Target, a spore coat protein U domain-containing protein from Microbulbifer: MKHLLGLGAAAALIVAGSAYAGGYEHDYGHDCYECSDSVEILLQGEIECSCEITFNAPAGYLDLNLLFSGAKGLTQVLNVDCNTDDDLQVIFESANEGYLVHQVDDTYKIPYHLLLNAANTVFGTQYAFVDGDDIDVYLDDVGTMAGIYSDTVTITVFVD

Starting binder, a nanobody: QVQLQESGGGLVQAGGSLRLSCAASGSDSIFNSMGWYRQAPGKQRELVAHSSINGYALYADSVKGRFTISRDNAKNTVYLQMNSLKPEDTAVYYCNAQRQDESGILLDYWGQGTQVTVSS

Co-folded model of the target and the binder:
């Protein structure tokens, strides 16, 4: 199932040949008992470039303690399996522009950002990425209104 | 049940050093992260140092260059070496550990806290 999304990779198999007269002899009208010829057939196929991204959150979300600001450590959030050895980049995008937003009243919101290997990141910015890098949430502030706060982060990993 | 036990706090003169330790019991699994928070009277609890699962460290600006976090995953123990202590470092220091359960929910564990007092 690793390559269901199919990204292009070219593979070419070229079978080279030419017209071949080996074993052909000249006996007037009777030497052509070892006739031969050849043709080149290009057998070609493509293996498309493919990446599979696995997000390690079986519940479908990450539940955070919002009662204190600071770092929230996560187990390997993102695993990437690409069929290429090229260097990877990552971009994090936040639906709520860097806020966890109260489900009922969107005037209550908690600013946050992500850490990549304990370094601060900015949403929308490209960073070098290696499969297995740490991604943590950093709450910049705490919430005051009771309720559910949430955001959706889109994690895009790509070859650069 | 997971329990966190801090040790190493106490009274120290300004410019001195302390080493805090926090041992976790009740689990053989490695925690997603371990760290130290502190709370001074009348202030919110604040991050002092964080150690990610792969051992990357994040420090509060106020302690960078003076404090060093380390962890020993074989012992489920985190340490905070505090050098060049200042009176403003006076606080209760709390150990924090975090683990993802089988449903992917991140659970927090806290110690009881250990007092650090820096006299001038």
């Amino acid at each position: 199932m690793k390559h269901l999304l199919g990204l292009g990779a070219a593979a070419a198999l070229i079978v080279a040949g030419s017209a071949y007269a080996g074993g052909y002899e000249h006996d007037y009208g009777h030497d052509c008992y070892e006739c031969s010829d050849s043709v080149e057939i290009l057998l070609q196929g493509e293996i498309e470039c493919s990446c599979e991204i696995t997000f390690n959150a079986p519940a479908g979300y990450l539940d955070l303690n919002l009662l204190f600001s600071g770092a929230k450590g996560l187990t390997q959030v993102l695993n990437v399996d690409c069929n290429t050895d090229d260097d990877l980049q990552v971009i994090f995008e936040s639906a709520n522009e860097g806020y966890l937003v109260h489900q009922v009243d969107d005037t209550y919101k908690i600013p946050y950002h992500l850490l990549l290997n304990a370094a601060n990141t900015v949403f929308g910015t490209q960073y070098a990425f290696v499969d297995g890098d740490d991604i943590d949430v950093y709450l910049d502030d705490v919430g005051t209104m009771a309720g559910i706060y949430s955001d959706t982060v889109t994690i895009t990993v790509f070859v650069d | 049940q997971v329990q966190l036990q801090e040790s190493g706090g106490g009274l120290v003169q300004a410019g001195g050093s302390l080493r805090l330790s926090c041992a976790a019991s009740g689990s053989d699994s490695i925690f997603n992260s371990m760290g130290w928070y502190r709370q001074a009277p009348g202030k919110q609890r604040e991050l002092v140092a964080h150690s990610s699962i792969n051992g990357y460290a994040l420090y509060a600006d106020s302690v960078k260059g003076r404090f060093t976090i380390s962890r020993d995953n074989a012992k489920n123990t985190v340490y905070l070496q505090m050098n060049s202590l200042k009176p403003e470092d006076t606080a209760v220091y709390y150990c924090n550990a975090q683990r993802q359960d089988e449903s992917g929910i991140l659970l927090d564990y806290w110690g009881q806290g250990t007092q650090v007092t820096v006299s001038s």

The site is mostly target loops, spanning N56 to Q76, N117 to N120 and G132 to D134, with strand residues L115, D136 and Y138. The nanobody meets it with CDR2, CDR3 and part of its framework. Numbering is sequential along each chain.

All structures and binding changes here are computed predictions, not experimental observations. Each variant is built on and compared with the best design so far, the incumbent.

## S103Y and G104A

Q: Are S103Y and G104A deleterious to binding?

A: No, they are predicted to be about neutral. In CDR3, position 103 loses its backbone hydrogen bond to target A59, and the tyrosine only grazes that loop. The new methyl at 104 rests against target A57, so loss and gain may cancel. The starting design remains the incumbent.

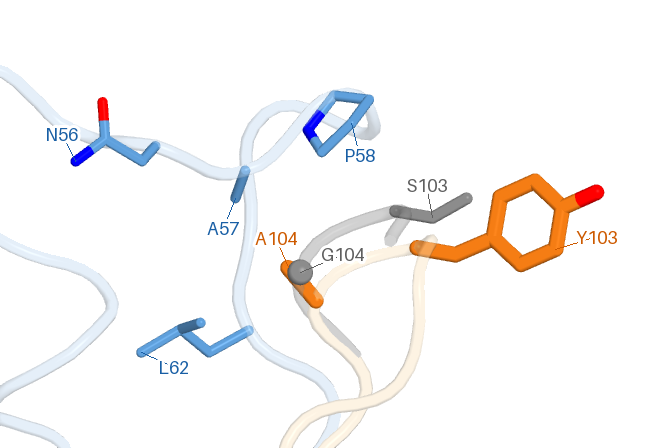
G104A and S103Y near target N56, A57, P58 and L62, with old side chains gray, new ones orange and target residues blue. Only one of the repeated predictions is pictured each time, with dashes for its possible hydrogen bonds; the discussion ignores those that don't recur across predictions.

## N54G and S103R

Q: Is N54G with S103R a neutral change?

A: No, it is predicted to be strongly detrimental, and is dropped. Binder N54, in CDR2, hydrogen-bonds to target G132 and D134, and glycine removes its amide. The variant cannot be placed reliably, so the arginine in CDR3 may share the blame.

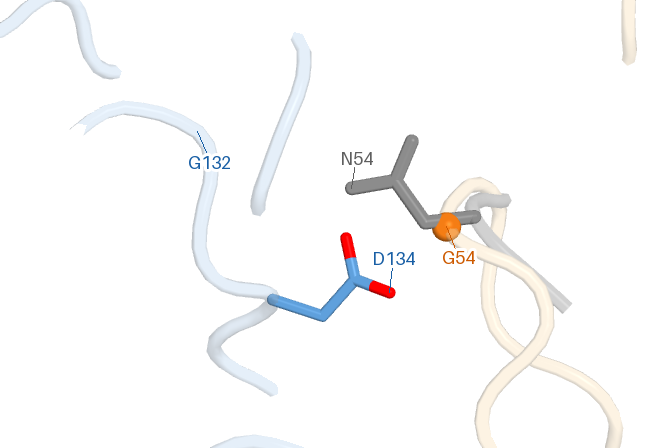
N54G beside target G132 and D134.

## Y56F and A57G

Q: Does the Y56F, A57G variant bind better or worse?

A: Worse, by prediction, so the incumbent stays. In CDR2, Y56 lies against target N117, while the binder's A57 hardly reaches target A118. Glycine may loosen the loop, but no dependable structure emerges to test that.

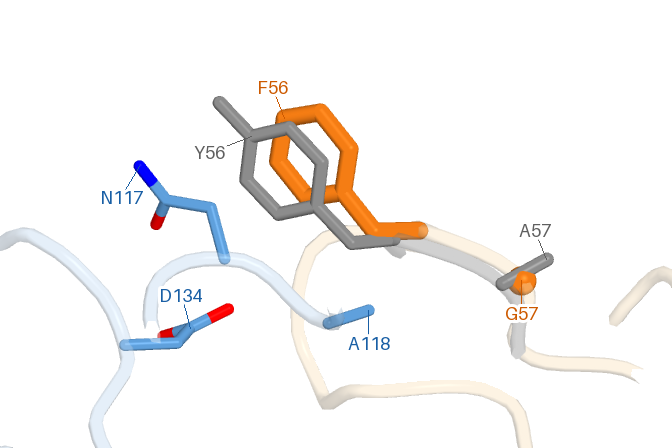
Y56F and A57G laid onto the earlier pose, near target N117, A118 and D134.

## Y56F and G104Y

Q: Does the Y56F, G104Y variant hold the target as well as before?

A: Yes, and it is predicted to hold better, becoming the incumbent. Where glycine barely made contact, Y104 lies against target N56, A57, P58, L62 and Q76, and its backbone bonds to that of target D63. F56 keeps target N117 and adds A118. Binder H50 loses its bond to target D136. Filling the space at 104 probably drives the gain, though neither mutation is tested alone.

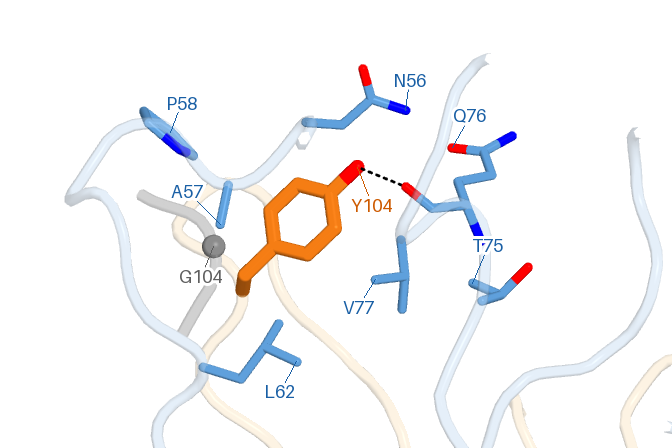
G104Y among target N56, A57, P58, L62, T75, Q76 and V77.

## N54Y and I105A

Q: Do N54Y and I105A make the binder stickier?

A: No, far less sticky in the model, and both are discarded. The variant's placement is uncertain. Binder I105 now only brushes target D63, so suspicion falls on N54Y: a bulky ring is unlikely to reproduce the amide's bonds to target G132 and D134.

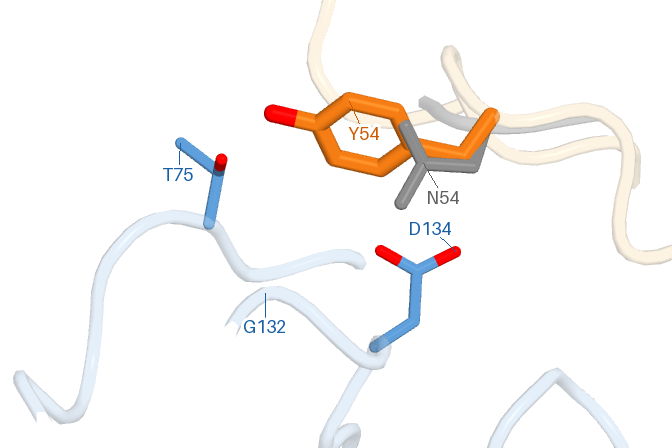
N54Y laid onto the earlier pose, near target T75, G132 and D134.

## I105T and L106Q

Q: Are I105T and L106Q a help, a hindrance or neither?

A: A predicted help, and this variant becomes the incumbent. In CDR3, T105 hydrogen-bonds to target D63, which isoleucine's side chain cannot do. Q106 keeps the backbone pairing with D63 and the contact with target K72, but trades target G73 and L74 for L64 and N65, bonding to N65's backbone. Uncharged polar groups seem to suit this stretch.

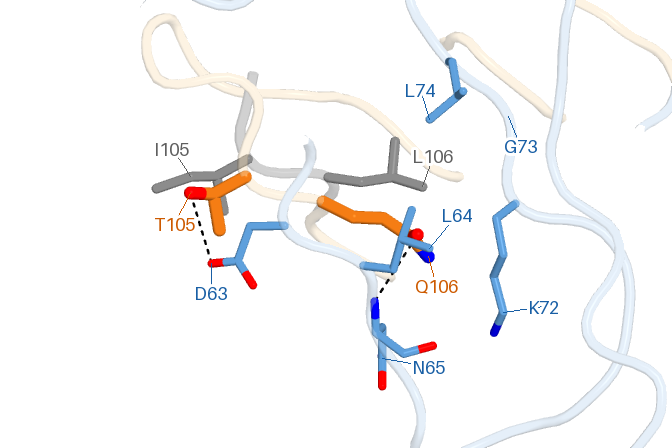
L106Q and I105T along target D63, L64, N65, K72, G73 and L74.

## N32D and L58F

Q: Are N32D and L58F deleterious?

A: No, the prediction is roughly neutral, and the incumbent stands. In CDR1, D32 loses the asparagine's hydrogen bond to target T75. In CDR2, F58 keeps leucine's contacts with target L115 and Y138 and adds A118. The extra packing may offset the lost bond.

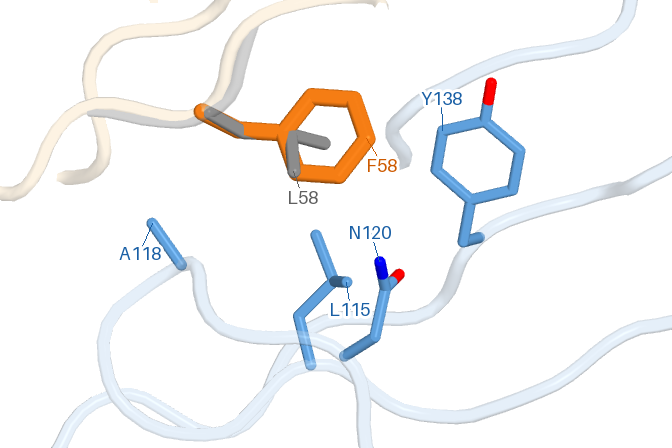
L58F near target L115, A118, N120 and Y138.

## S33K and F56Y

Q: Is S33K with F56Y neutral for binding?

A: No, the computed effect is severely detrimental, and neither is kept. In CDR1, serine scarcely meets target G73, whereas K33 presses on it and forms a salt bridge with target D136. Y56 still touches target N117. Binder N32 and Y37 shift their contacts, hinting that lysine crowds the interface, but the contacts do not explain so large a drop.

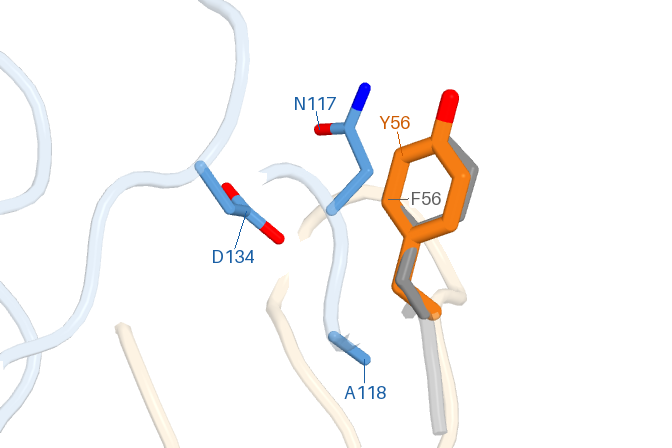
F56Y near target N117, A118 and D134.

## Y104R and D108P

Q: Does the Y104R, D108P variant bind better or worse?

A: Far worse, as modelled, and it is set aside. Arginine replaces the ring lying against target P58 and L62. Proline removes CDR3's hydrogen bond from D108 to target N65 and constrains the backbone. Either could be responsible, as no trustworthy pose is found.

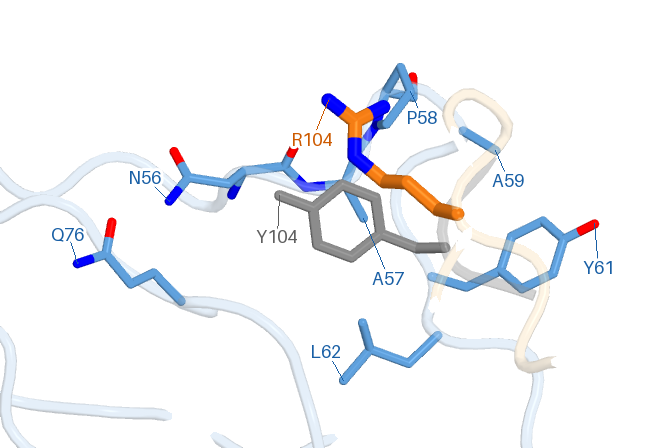
Y104R laid onto the earlier pose, near target N56, A57, P58, A59, Y61, L62 and Q76.

## L58I and D108G

Q: Does the L58I, D108G variant hold on as well as the incumbent?

A: No, its predicted hold is much weaker, so it is dropped. Isoleucine branches closer to the backbone and may fit target L115 and Y138 less well, while glycine gives up the side-chain bond to target N65. The pose is unreliable, but a second failure involving D108 suggests that residue matters.

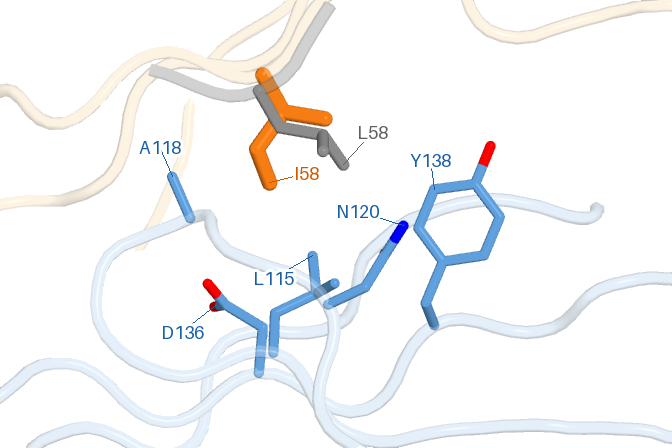
L58I near target L115, A118, N120, D136 and Y138.

## A57I and L58R

Q: Do A57I and L58R make the binder stickier?

A: No, it is expected to be less sticky, and the incumbent stays. Binder I57, like alanine, only skims target A118. R58 keeps target L115 and Y138 and adds a hydrogen bond to N120, but its charge may sit poorly on this hydrophobic patch. Across the interface, binder T105 loses its bond to target D63.

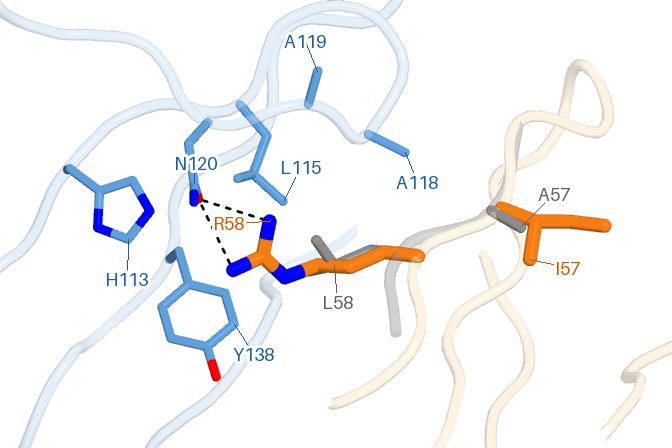
L58R and A57I near target H113, L115, A118, A119, N120 and Y138.

## N32Q and T105D

Q: What is the verdict on N32Q with T105D?

A: A large predicted hindrance, and neither is carried forward. The longer Q32 keeps target G73 but loses L74 and the bond to T75. D105 replaces a hydrogen bond to target D63 with a like charge close by. Repulsion plausibly explains why binder Y104 also loses its backbone pairing with D63.

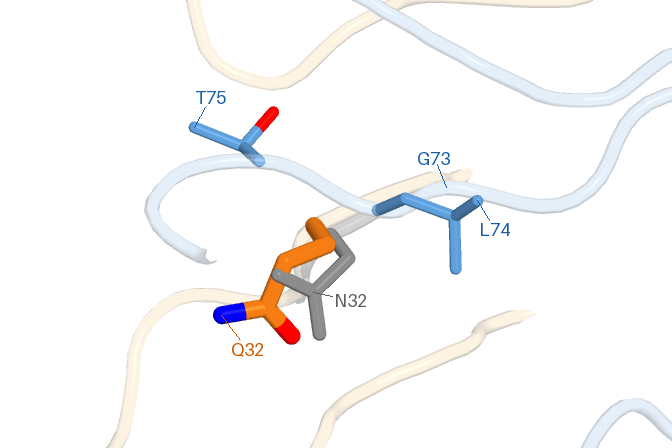
N32Q beside target G73, L74 and T75.

## F56N and Q98D

Q: Are F56N and Q98D deleterious?

A: Yes, predicted binding falls, and the incumbent remains. The binder's new N56 hydrogen-bonds to target N117 and D134, while its neighbor N54 loses a backbone bond to D134. In CDR3, the shorter D98 keeps glutamine's bond to the backbone of target G73 but loses the one to A71. The new bonds apparently do not repay these losses and the missing ring.

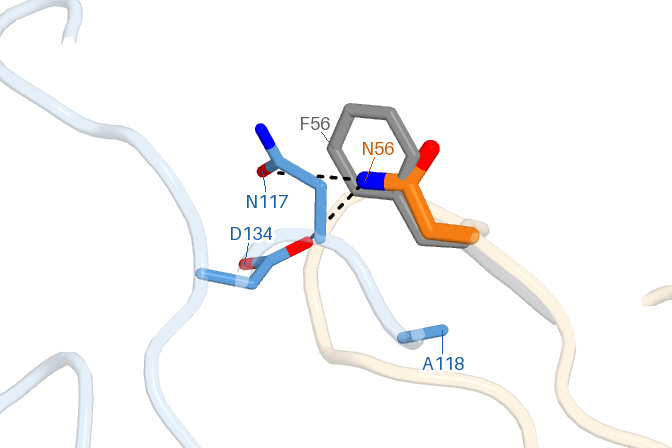
F56N near target N117, A118 and D134.

## S52K and Y104S

Q: Is S52K with Y104S a neutral change?

A: No, it is predicted to be very detrimental, and is discarded. In CDR2, S52 hydrogen-bonds to target D134; lysine complements that charge but may be too long. Serine at 104 removes the ring that spans target N56, A57, P58 and L62. With no credible pose, both explanations are tentative.

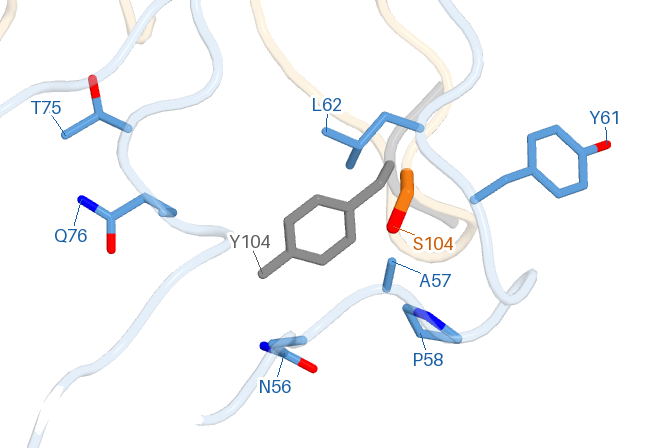
Y104S near target N56, A57, P58, Y61, L62, T75 and Q76.

## I53R and L58Y

Q: Does the I53R, L58Y variant bind better or worse?

A: Better, by prediction, and it becomes the incumbent. In CDR2, I53 makes little contact, whereas R53 lies along target T75 and Q76, bonds to the backbone of G132 and forms a salt bridge with D134. Y58 keeps target L115 and Y138 and adds A118. Phenylalanine did the same in a neutral variant, so arginine is the likelier source of the gain, though it is not isolated.

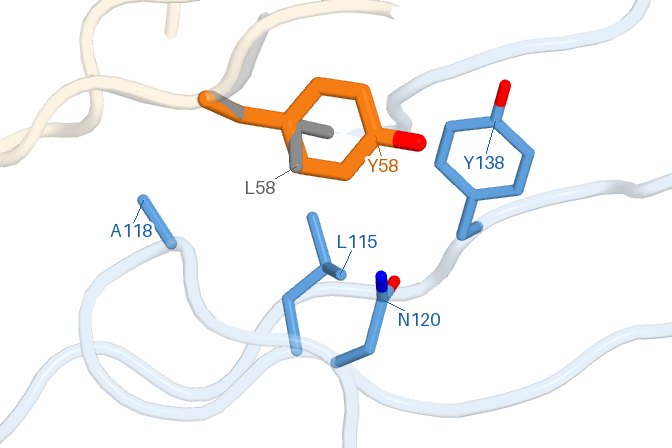
L58Y near target L115, A118, N120 and Y138.

## What this target wants

The best design carries I53R, Y56F, L58Y, G104Y, I105T and L106Q. It is predicted to bind far better than the start, with a confidently modelled interface.

Final sequence: QVQLQESGGGLVQAGGSLRLSCAASGSDSIFNSMGWYRQAPGKQRELVAHSSRNGFAYYADSVKGRFTISRDNAKNTVYLQMNSLKPEDTAVYYCNAQRQDESYTQLDYWGQGTQVTVSS

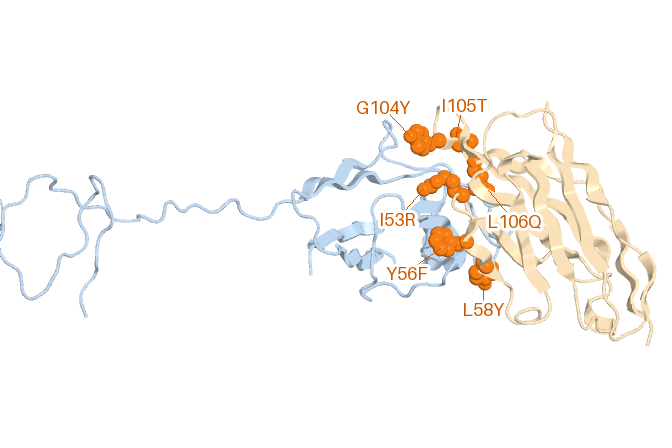
The final complex, with the target pale blue, the binder pale orange and side chains that differ from the start as orange spheres.

Mutations came in pairs, so preferences at single positions are inferences. In CDR2, the predictions favor S52, R53 and N54 gathered around target D134, with aromatic rings at 56, against target N117, and at 58, over target L115 and Y138.

In CDR3, they favor tyrosine at 104 against target P58 and L62, and uncharged polar side chains at 105 and 106 along target D63 to N65. Binder Q98 and D108 retain hydrogen bonds to the target, and framework Y37 and W110 cover target F68 at both start and finish.

The predictions argue against replacing binder N54, Y104 or D108, placing an acid beside target D63, or putting arginine at 58. They also discourage lysine at 33 or 52: a nearby opposite charge does not guarantee a gain.